The binder, a 79-residue minibinder, covered a mostly helical stretch of a DUF1330 domain-containing protein from Bacteroidota, along with the edge of the neighbouring strands. This surface mixed aromatic and aliphatic side chains with polar and charged ones. All structures and binding effects described here were computed, and none was measured.

Target sequence: MNLKIFLIIIGFINPQEQESFEHYATTMRTLYETVDAKVVDPYPIVQTIKGDEKPDFIMVVEFPNQEAFVKLFSSEAYQKIVPYREKGFKKLDVFVSKK

Starting binder: SMTPEEKKERYEELLFQLVIAYNRGVKPSAAFSRLTDILMDDSVSDEEKRRAIREFLRENPGLPREVVELLRQIIEVLQ

Folding the sequences together gives this model.
């Protein structure tokens, strides 16, 4: 039985690199579709109640199985946009869960 | 000893861990994408997959130990 893979993404956008962020985000939406992954619930963050940081958004991406995850994140298309990820975020925390 | 199904599940888990480990610490490369395309292609023999891994390791010195160990474990599963 194949477990579904969930990415939990906490993003802090680099406002000085808006074009890099937008390129990464736009391309990732296309890549998610190519492997039948779906963005479950992007939550823009309005305010921090407790803690020292305010992320710009939290989102979850659901992959149907491990093969879909491996295909996307090993793909040449993904590897080519990693530099835009590095420029477009001040900080990007990504966690993987299985269910 | 593993059943064929257990071997397949171990292989898929190792690929999953490899992609995570690679993206955590290694600069992006088309060579990595070409390797994983080979490893995911069911029409490629286990011998050809092992050969591709060994060539990748030779051509990419300085990979993090975690990535190298995962690649070696994949070779072992393909034995």
């Amino acid at each position: 039985m194949n477990l579904k893979i969930f990415l939990i993404i906490i993003g802090f956008i680099n406002p000085q690199e808006q074009e890099s962020f937008e390129h990464y985000a736009t391309t990732m939406r296309t890549l998610y579709e190519t492997v039948d992954a779906k963005v479950v619930d992007p939550y823009p963050i309005v305010q921090t109640i407790k803690g020292d940081e305010k992320p710009d958004f939290i989102m979850v991406v659901e992959f149907p199985n491990q093969e879909a995850f491996v295909k996307l994140f090993s793909s040449e298309a993904y590897q080519k946009i990693v530099p835009y990820r590095e420029k477009g975020f001040k900080k990007l925390d990504v966690f993987v869960s299985k269910k | 000893s593993m059943t064929p199904e257990e071997k397949k599940e171990r292989y898929e888990e190792l690929l999953f861990q490899l992609v995570i480990a690679y993206n955590r610490g290694v600069k992006p490369s088309a060579a990595f994408s070409r390797l994983t395309d080979i490893l995911m292609d069911d029409s490629v023999s286990d011998e050809e997959k092992r050969r591709a891994i060994r060539e990748f390791l030779r051509e990419n010195p300085g990979l993090p130990r975690e990535v190298v160990e995962l690649l070696r474990q994949i070779i072992e599963v393909l034995q």

At the start, the binder's first helix laid Phe16, Val19 and Ile20 across target Phe69, Val70 and Phe73, while its second helix ran past target Ser74. Each design introduced mutations into the parent sequence, meaning the best binder up to that point, and was compared with it.

## Design 1: L15A and S33L

The prediction for L15A with S33L was that binding fell sharply. Alanine barely reached target Val70, which Leu15 had packed against. Binder Ser33 had hydrogen-bonded to the target backbone from Ser74 to Glu76; leucine rested nearby but had no hydroxyl to offer. Binder Phe32 and Thr36 also lost contacts with target Ser74, suggesting a loosened second helix.

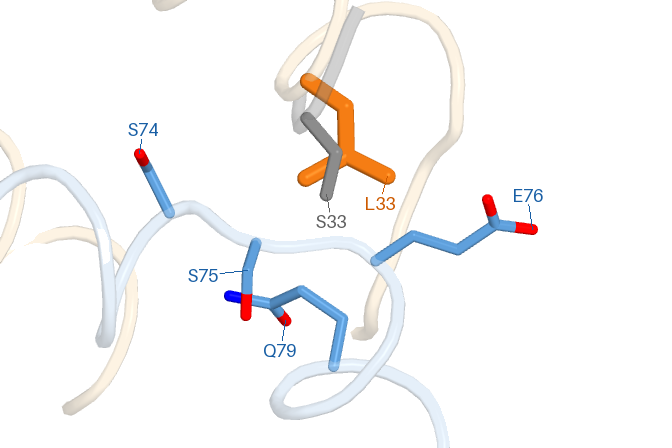
S33L near target Ser74, Ser75, Glu76 and Gln79, with the old side chain gray, the new one orange and target residues blue, as in all close-ups. These views use one predicted model apiece and draw its polar contacts as dashes; some don't hold up in repeat predictions, and the text doesn't count them.

## Design 2: P28Q and T36E

P28Q and T36E together were expected to lower affinity greatly. In the binder's loop, Gln28 kept proline's contact with target Gln79 but lost Val82. Binder Glu36 still lay against target Ser74, without threonine's hydrogen bond. Extra packing along the first helix apparently did not compensate.

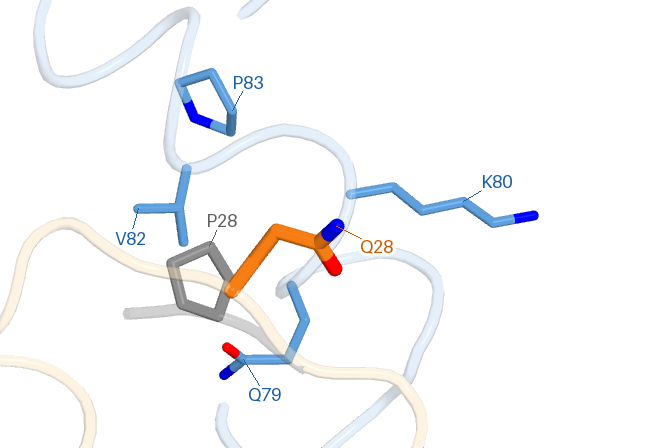
P28Q beside target Gln79, Lys80, Val82 and Pro83.

## Design 3: F16N, I20Y and S29Y

After F16N, I20Y and S29Y, the binder likely bound far more loosely. It could not be placed reliably on the target, so its new contacts were unknown. Binder Phe16 had spanned target Ile5, Gln66, Phe69, Val96 and Lys98, and replacing that ring with a small amide was a plausible cause. Tyrosine might also have crowded target Phe69, where binder Ile20 had sat.

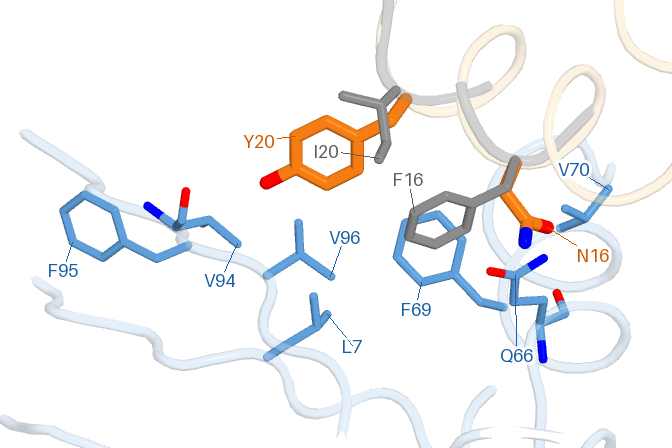
F16N and I20Y laid onto the parent's pose, near target Gln66, Phe69, Val70 and Val96.

## Design 4: Y22N and N23F

Y22N with N23F was flagged as a possible affinity gain. Binder Asn23 had hydrogen-bonded to target Gln79 and the Phe73 backbone. Phenylalanine instead packed among target Phe73, Tyr78, Arg85 and Val94, and its backbone hydrogen-bonded to Arg85, as did that of binder Gly25. Binder position 22 only grazed target Gln79 before and after, so burying the new ring in a largely nonpolar pocket seemed the likelier explanation. This design became the parent sequence.

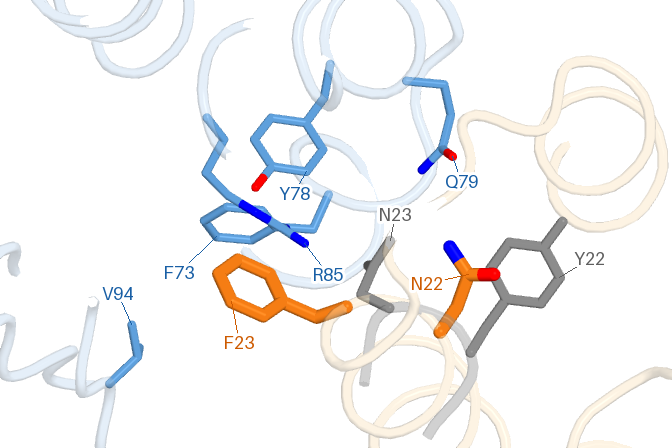
N23F and Y22N with target Phe73, Tyr78, Gln79, Arg85 and Val94.

## Design 5: P28I

P28I was estimated to diminish binding greatly. Binder Pro28 had by now settled against target Pro83, whereas isoleucine met Gln79 and Val82. Binder Ser29 lost its backbone hydrogen bond to target Gln79, and binder Val19 left target Phe69. A branched side chain may have displaced the loop and its adjoining helix.

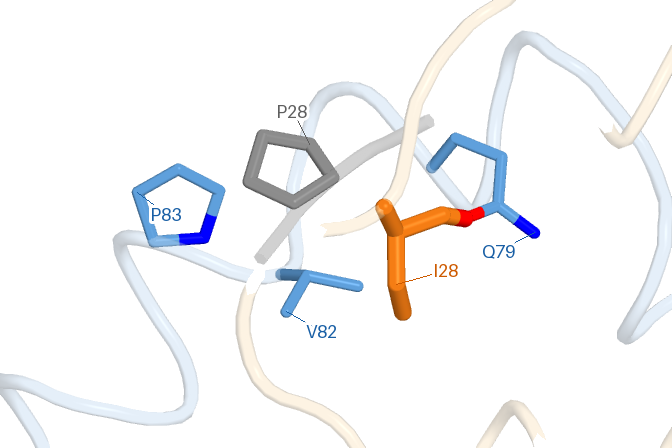
P28I beside target Gln79, Val82 and Pro83.

## Design 6: F23W, V26A and S29D

With F23W, V26A and S29D, the binder was predicted to bind much worse. Tryptophan reached target Leu7 but lost Tyr78, and the backbone hydrogen bonds from binder positions 23 and 25 to target Arg85 disappeared. Binder Ala26 no longer packed on target Glu86, and binder Asp29 lacked the backbone bond to target Gln79. The larger ring may have fitted poorly, though it was not tested alone.

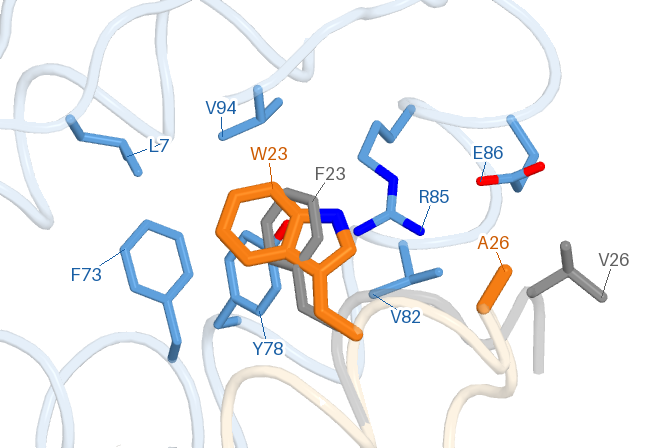
F23W and V26A with target Leu7, Phe73, Tyr78, Arg85, Glu86 and Val94.

## Design 7: F23S and M40D

For F23S with M40D, predicted binding was steeply down. Binder Ser23 retained the backbone bond to target Arg85 but left the pocket empty. Binder Asp40 made no lasting contact where methionine had covered target Val70 and Lys71. Both mutations exchanged nonpolar surface for a short polar group, and either could have been costly.

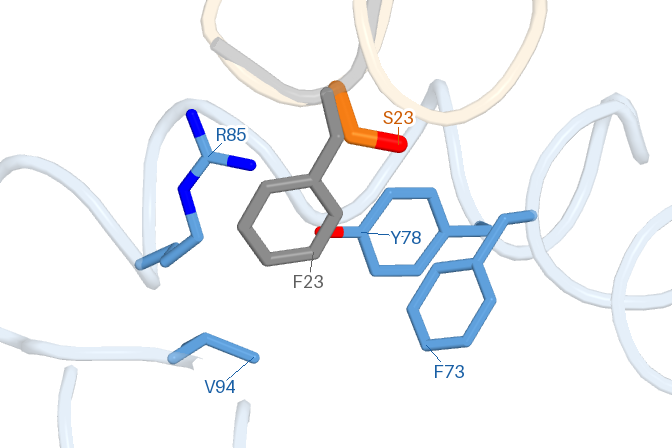
F23S facing target Phe73, Tyr78, Arg85 and Val94.

## Design 8: M40R

M40R was expected to raise affinity for the target. Arginine preserved methionine's packing against target Val70 and Lys71 and added a salt bridge to Glu67. Its long stem and charged tip seemed to suit a nonpolar patch bordered by an acid, despite the like charge of target Lys71 nearby. M40R was carried into the parent sequence.

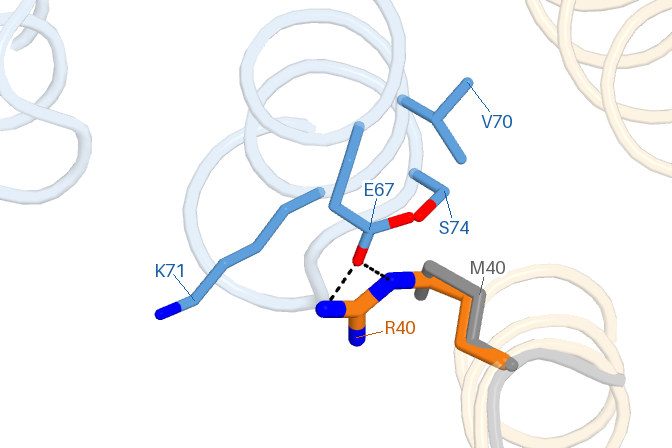
M40R with target Glu67, Val70, Lys71 and Ser74.

## Design 9: E13G and L15E

After E13G and L15E, modelled binding was looser. Glycine removed binder Glu13's salt bridge to target Lys98, and it also tends to destabilize helices. Binder Glu15, like the leucine in this parent, hardly met target Val70. The missing charge pair was the clearest loss, but L15E could have contributed.

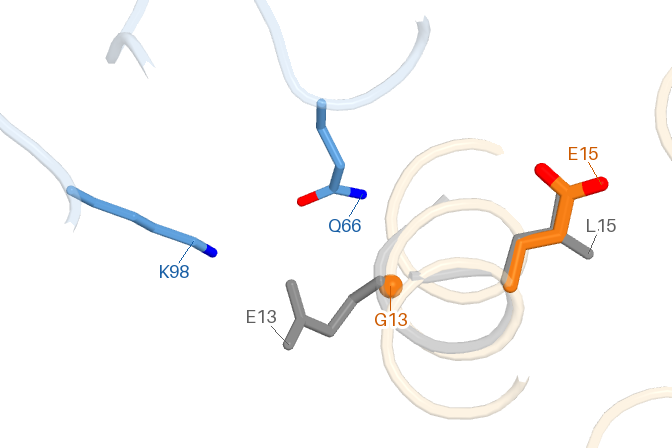
E13G and L15E, shown with target Gln66 and Lys98.

## Design 10: G25S, T36A and R40M

G25S, T36A and R40M were predicted to make little net difference to affinity. Binder Ser25 kept the backbone bond to target Arg85. Binder Ala36 gave up the hydrogen bond and packing at target Ser74, while binder Met40 kept its packing but lost both the Glu67 salt bridge and the repulsion from Lys71 on the target. The contacts did not explain why these losses were tolerated. The parent sequence was retained.

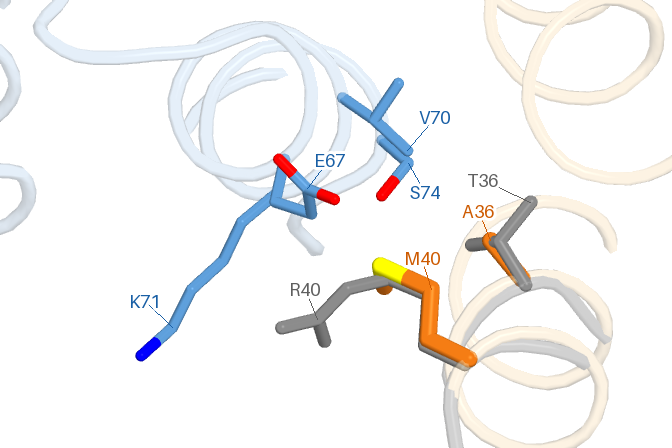
R40M and T36A with target Glu67, Val70, Lys71 and Ser74.

## Design 11: F23N, R40M and G62N

F23N, R40M and G62N were estimated to diminish binding. Binder Asn23 touched only target Phe73, losing the rest of the pocket and the Arg85 bond. Binder Met40 again lacked the salt bridge, and binder position 62 stayed off the interface. Since R40M had been tolerated in Design 10, the missing ring was the stronger suspect.

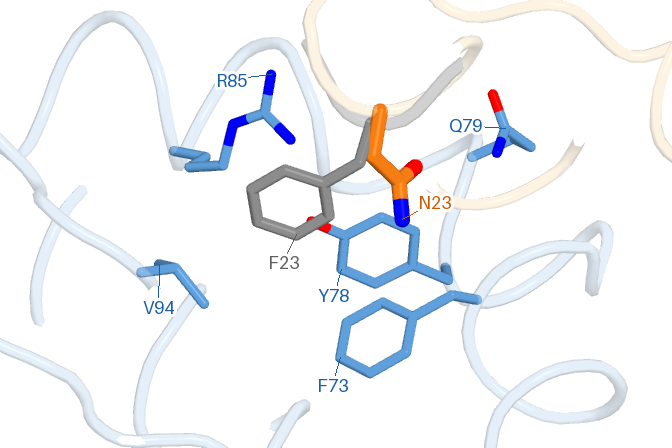
F23N with target Phe73, Tyr78, Gln79, Arg85 and Val94.

## Design 12: I20H and V26I

With I20H and V26I, the binder was expected to bind far worse. Binder His20 still met target Phe69, though with a more polar side chain, and binder Ile26 lost valine's contact with target Glu86. Binder Phe23 came away from target Tyr78 and Arg85. New hydrogen bonds elsewhere apparently could not offset this disturbance of the pocket.

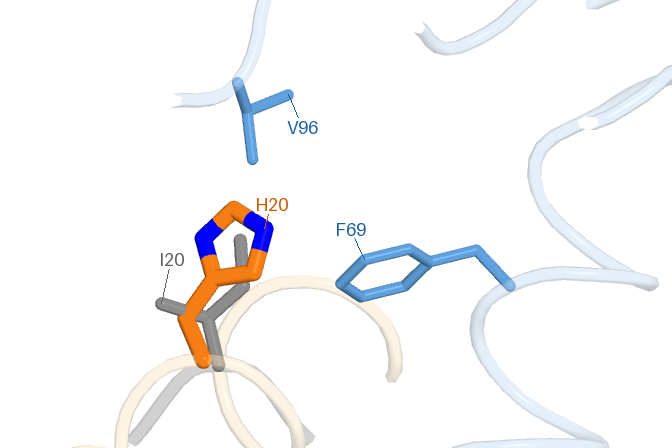
I20H beside target Phe69 and Val96.

## Design 13: K27R

For K27R, predicted binding was essentially flat. Both side chains only brushed target Gln79 and Val82 from the binder's loop. Exchanging one long positive residue for another at the fringe presumably altered little, and the parent sequence stood.

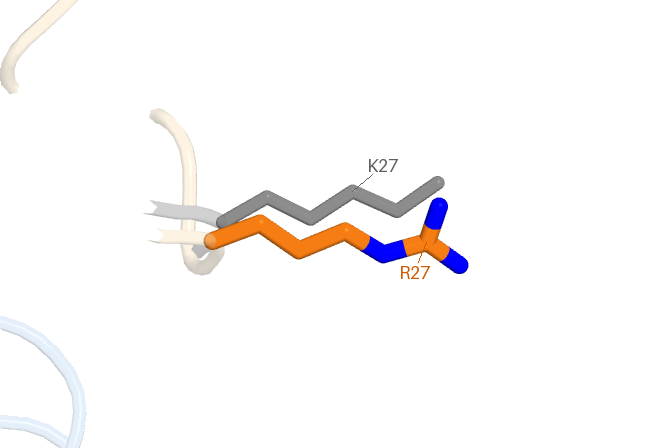
K27R, with no target residue close enough to be drawn.

## Design 14: E12A, L15E and V26I

E12A, L15E and V26I were expected to lower affinity. Binder Ala12 gained a backbone hydrogen bond to target Gln66, binder Ile26 packed on target Glu86 as valine had, and binder Glu15 remained marginal to target Val70. These contacts did not account for the decline, although L15E and V26I had each appeared in an earlier unfavorable design.

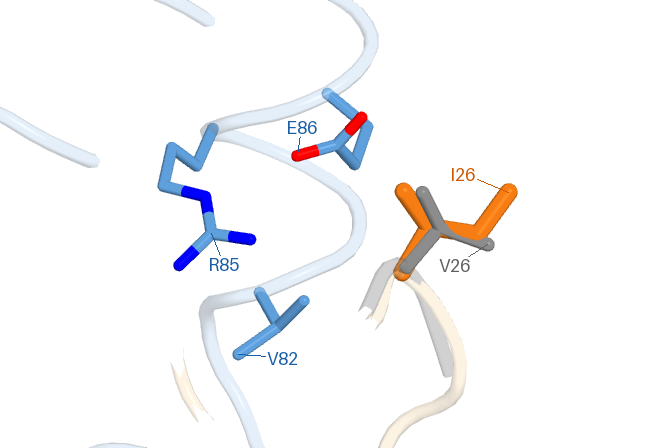
V26I beside target Val82, Arg85 and Glu86.

## Design 15: L15Y, N22L and V26R

After L15Y, N22L and V26R, the binder likely bound much more weakly. Locally, each mutation added something: Tyr15 packed on target Val70, Leu22 on target Gln79, and Arg26 formed a salt bridge with target Glu86. However, binder Phe16, Val19 and Phe32 lost target Val96, Phe69 and Ser74, respectively. Added bulk at the edges may have unseated the centre.

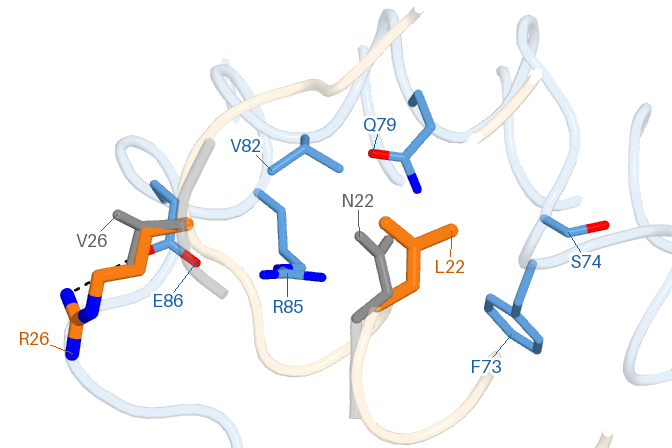
V26R and N22L with target Phe73, Gln79, Val82, Arg85 and Glu86.

## Design 16: F23I

F23I was flagged as a possible affinity loss. Isoleucine packed against target Phe69 and Phe73 and kept the backbone bond to Arg85, but no longer packed on Tyr78, Arg85 or Val94. This single mutation suggested that hydrophobicity alone was insufficient, and that the pocket suited phenylalanine's reach and flat shape.

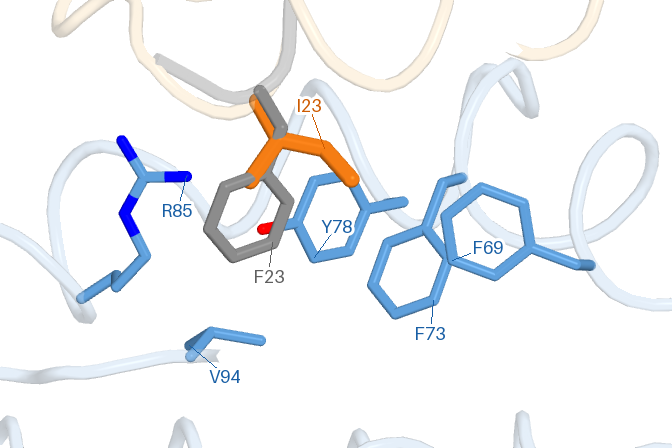
F23I with target Phe69, Phe73, Tyr78, Arg85 and Val94.

## Design 17: E12K, V26G and P28G

E12K, V26G and P28G were estimated to boost binding. Binder Lys12 gained a backbone bond to target Gln66, as alanine had in Design 14. The glycines gave up packing on target Glu86, Val82 and Pro83, and binder Phe16 lost target Val96, so the contacts offered little explanation. A slimmer, more flexible loop may have let the helices settle, but no mutation was isolated. All three entered the parent sequence.

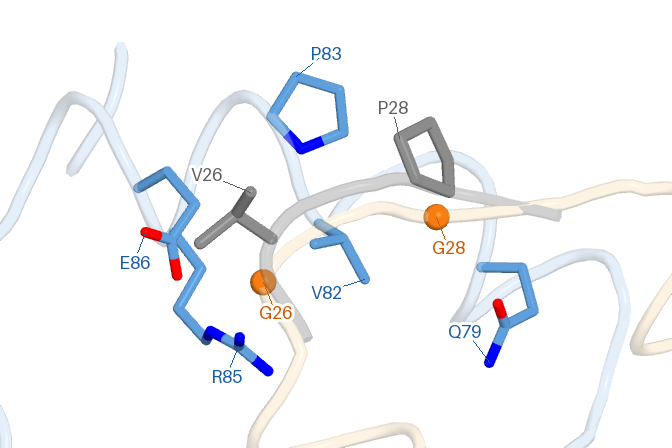
V26G and P28G near target Gln79, Val82, Pro83, Arg85 and Glu86.

## Design 18: G28K

With G28K, the binder was predicted to bind worse. Lysine packed on target Val82, which glycine had scarcely reached, and binder Phe16 regained target Val96. It also brought a positive charge close to target Arg85. That repulsion, or the loss of glycine's flexibility, may have outweighed the added packing.

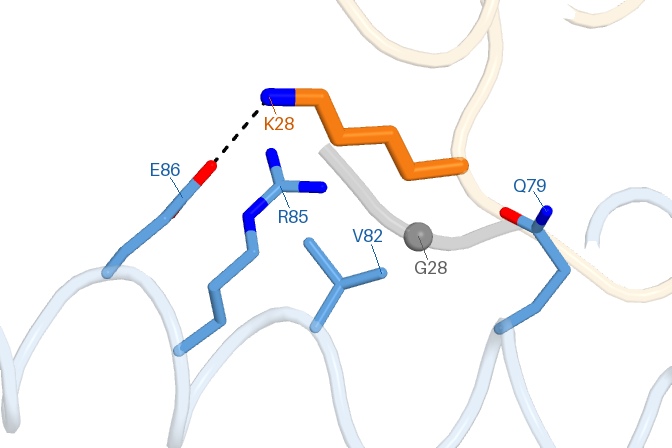
G28K with target Gln79, Val82, Arg85 and Glu86.

## What the predictions favored

The best binder was Design 17, carrying E12K, Y22N, N23F, V26G, P28G and M40R. It had a confidently modelled interface and was predicted to bind far better than the starting sequence.

Final binder: SMTPEEKKERYKELLFQLVIANFRGGKGSAAFSRLTDILRDDSVSDEEKRRAIREFLRENPGLPREVVELLRQIIEVLQ

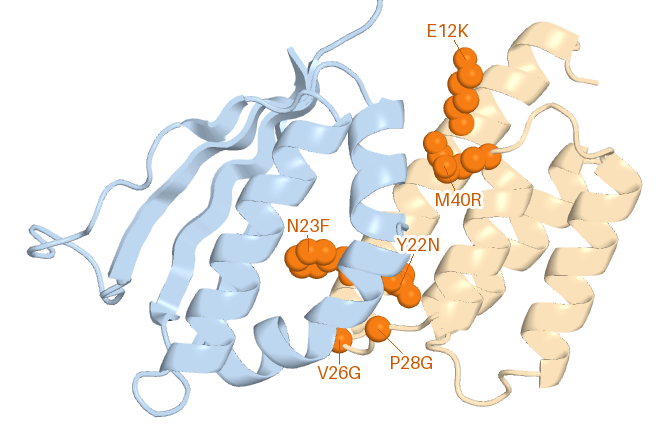
The final complex, with the target pale blue, the binder pale orange and side chains that differ from the start as orange spheres.

The predictions favored a nonpolar face on the binder's first helix, with Phe16, Val19 and Ile20 around target Phe69 and Val70. The best-supported preference was phenylalanine at binder position 23, among target Phe73, Tyr78, Arg85 and Val94. Every design that replaced it fared worse.

Around this core, the favored binder paired Glu13 with target Lys98 and set small hydroxyl residues, Ser33 and Thr36, against target Ser74 to Glu76, although Thr36 was dispensable in one combination. Binder position 40 suited a long side chain over target Val70 and Lys71. Arginine improved on methionine when tested alone, but its salt bridge to target Glu67 was absent from the final model.

In the binder's loop, the predictions favored glycines at positions 26 and 28, introduced together with Lys12. They argued against glutamine, isoleucine or lysine at position 28, against polar replacements in the core, and against bulky additions that gained contacts at the edge while giving up those at the centre.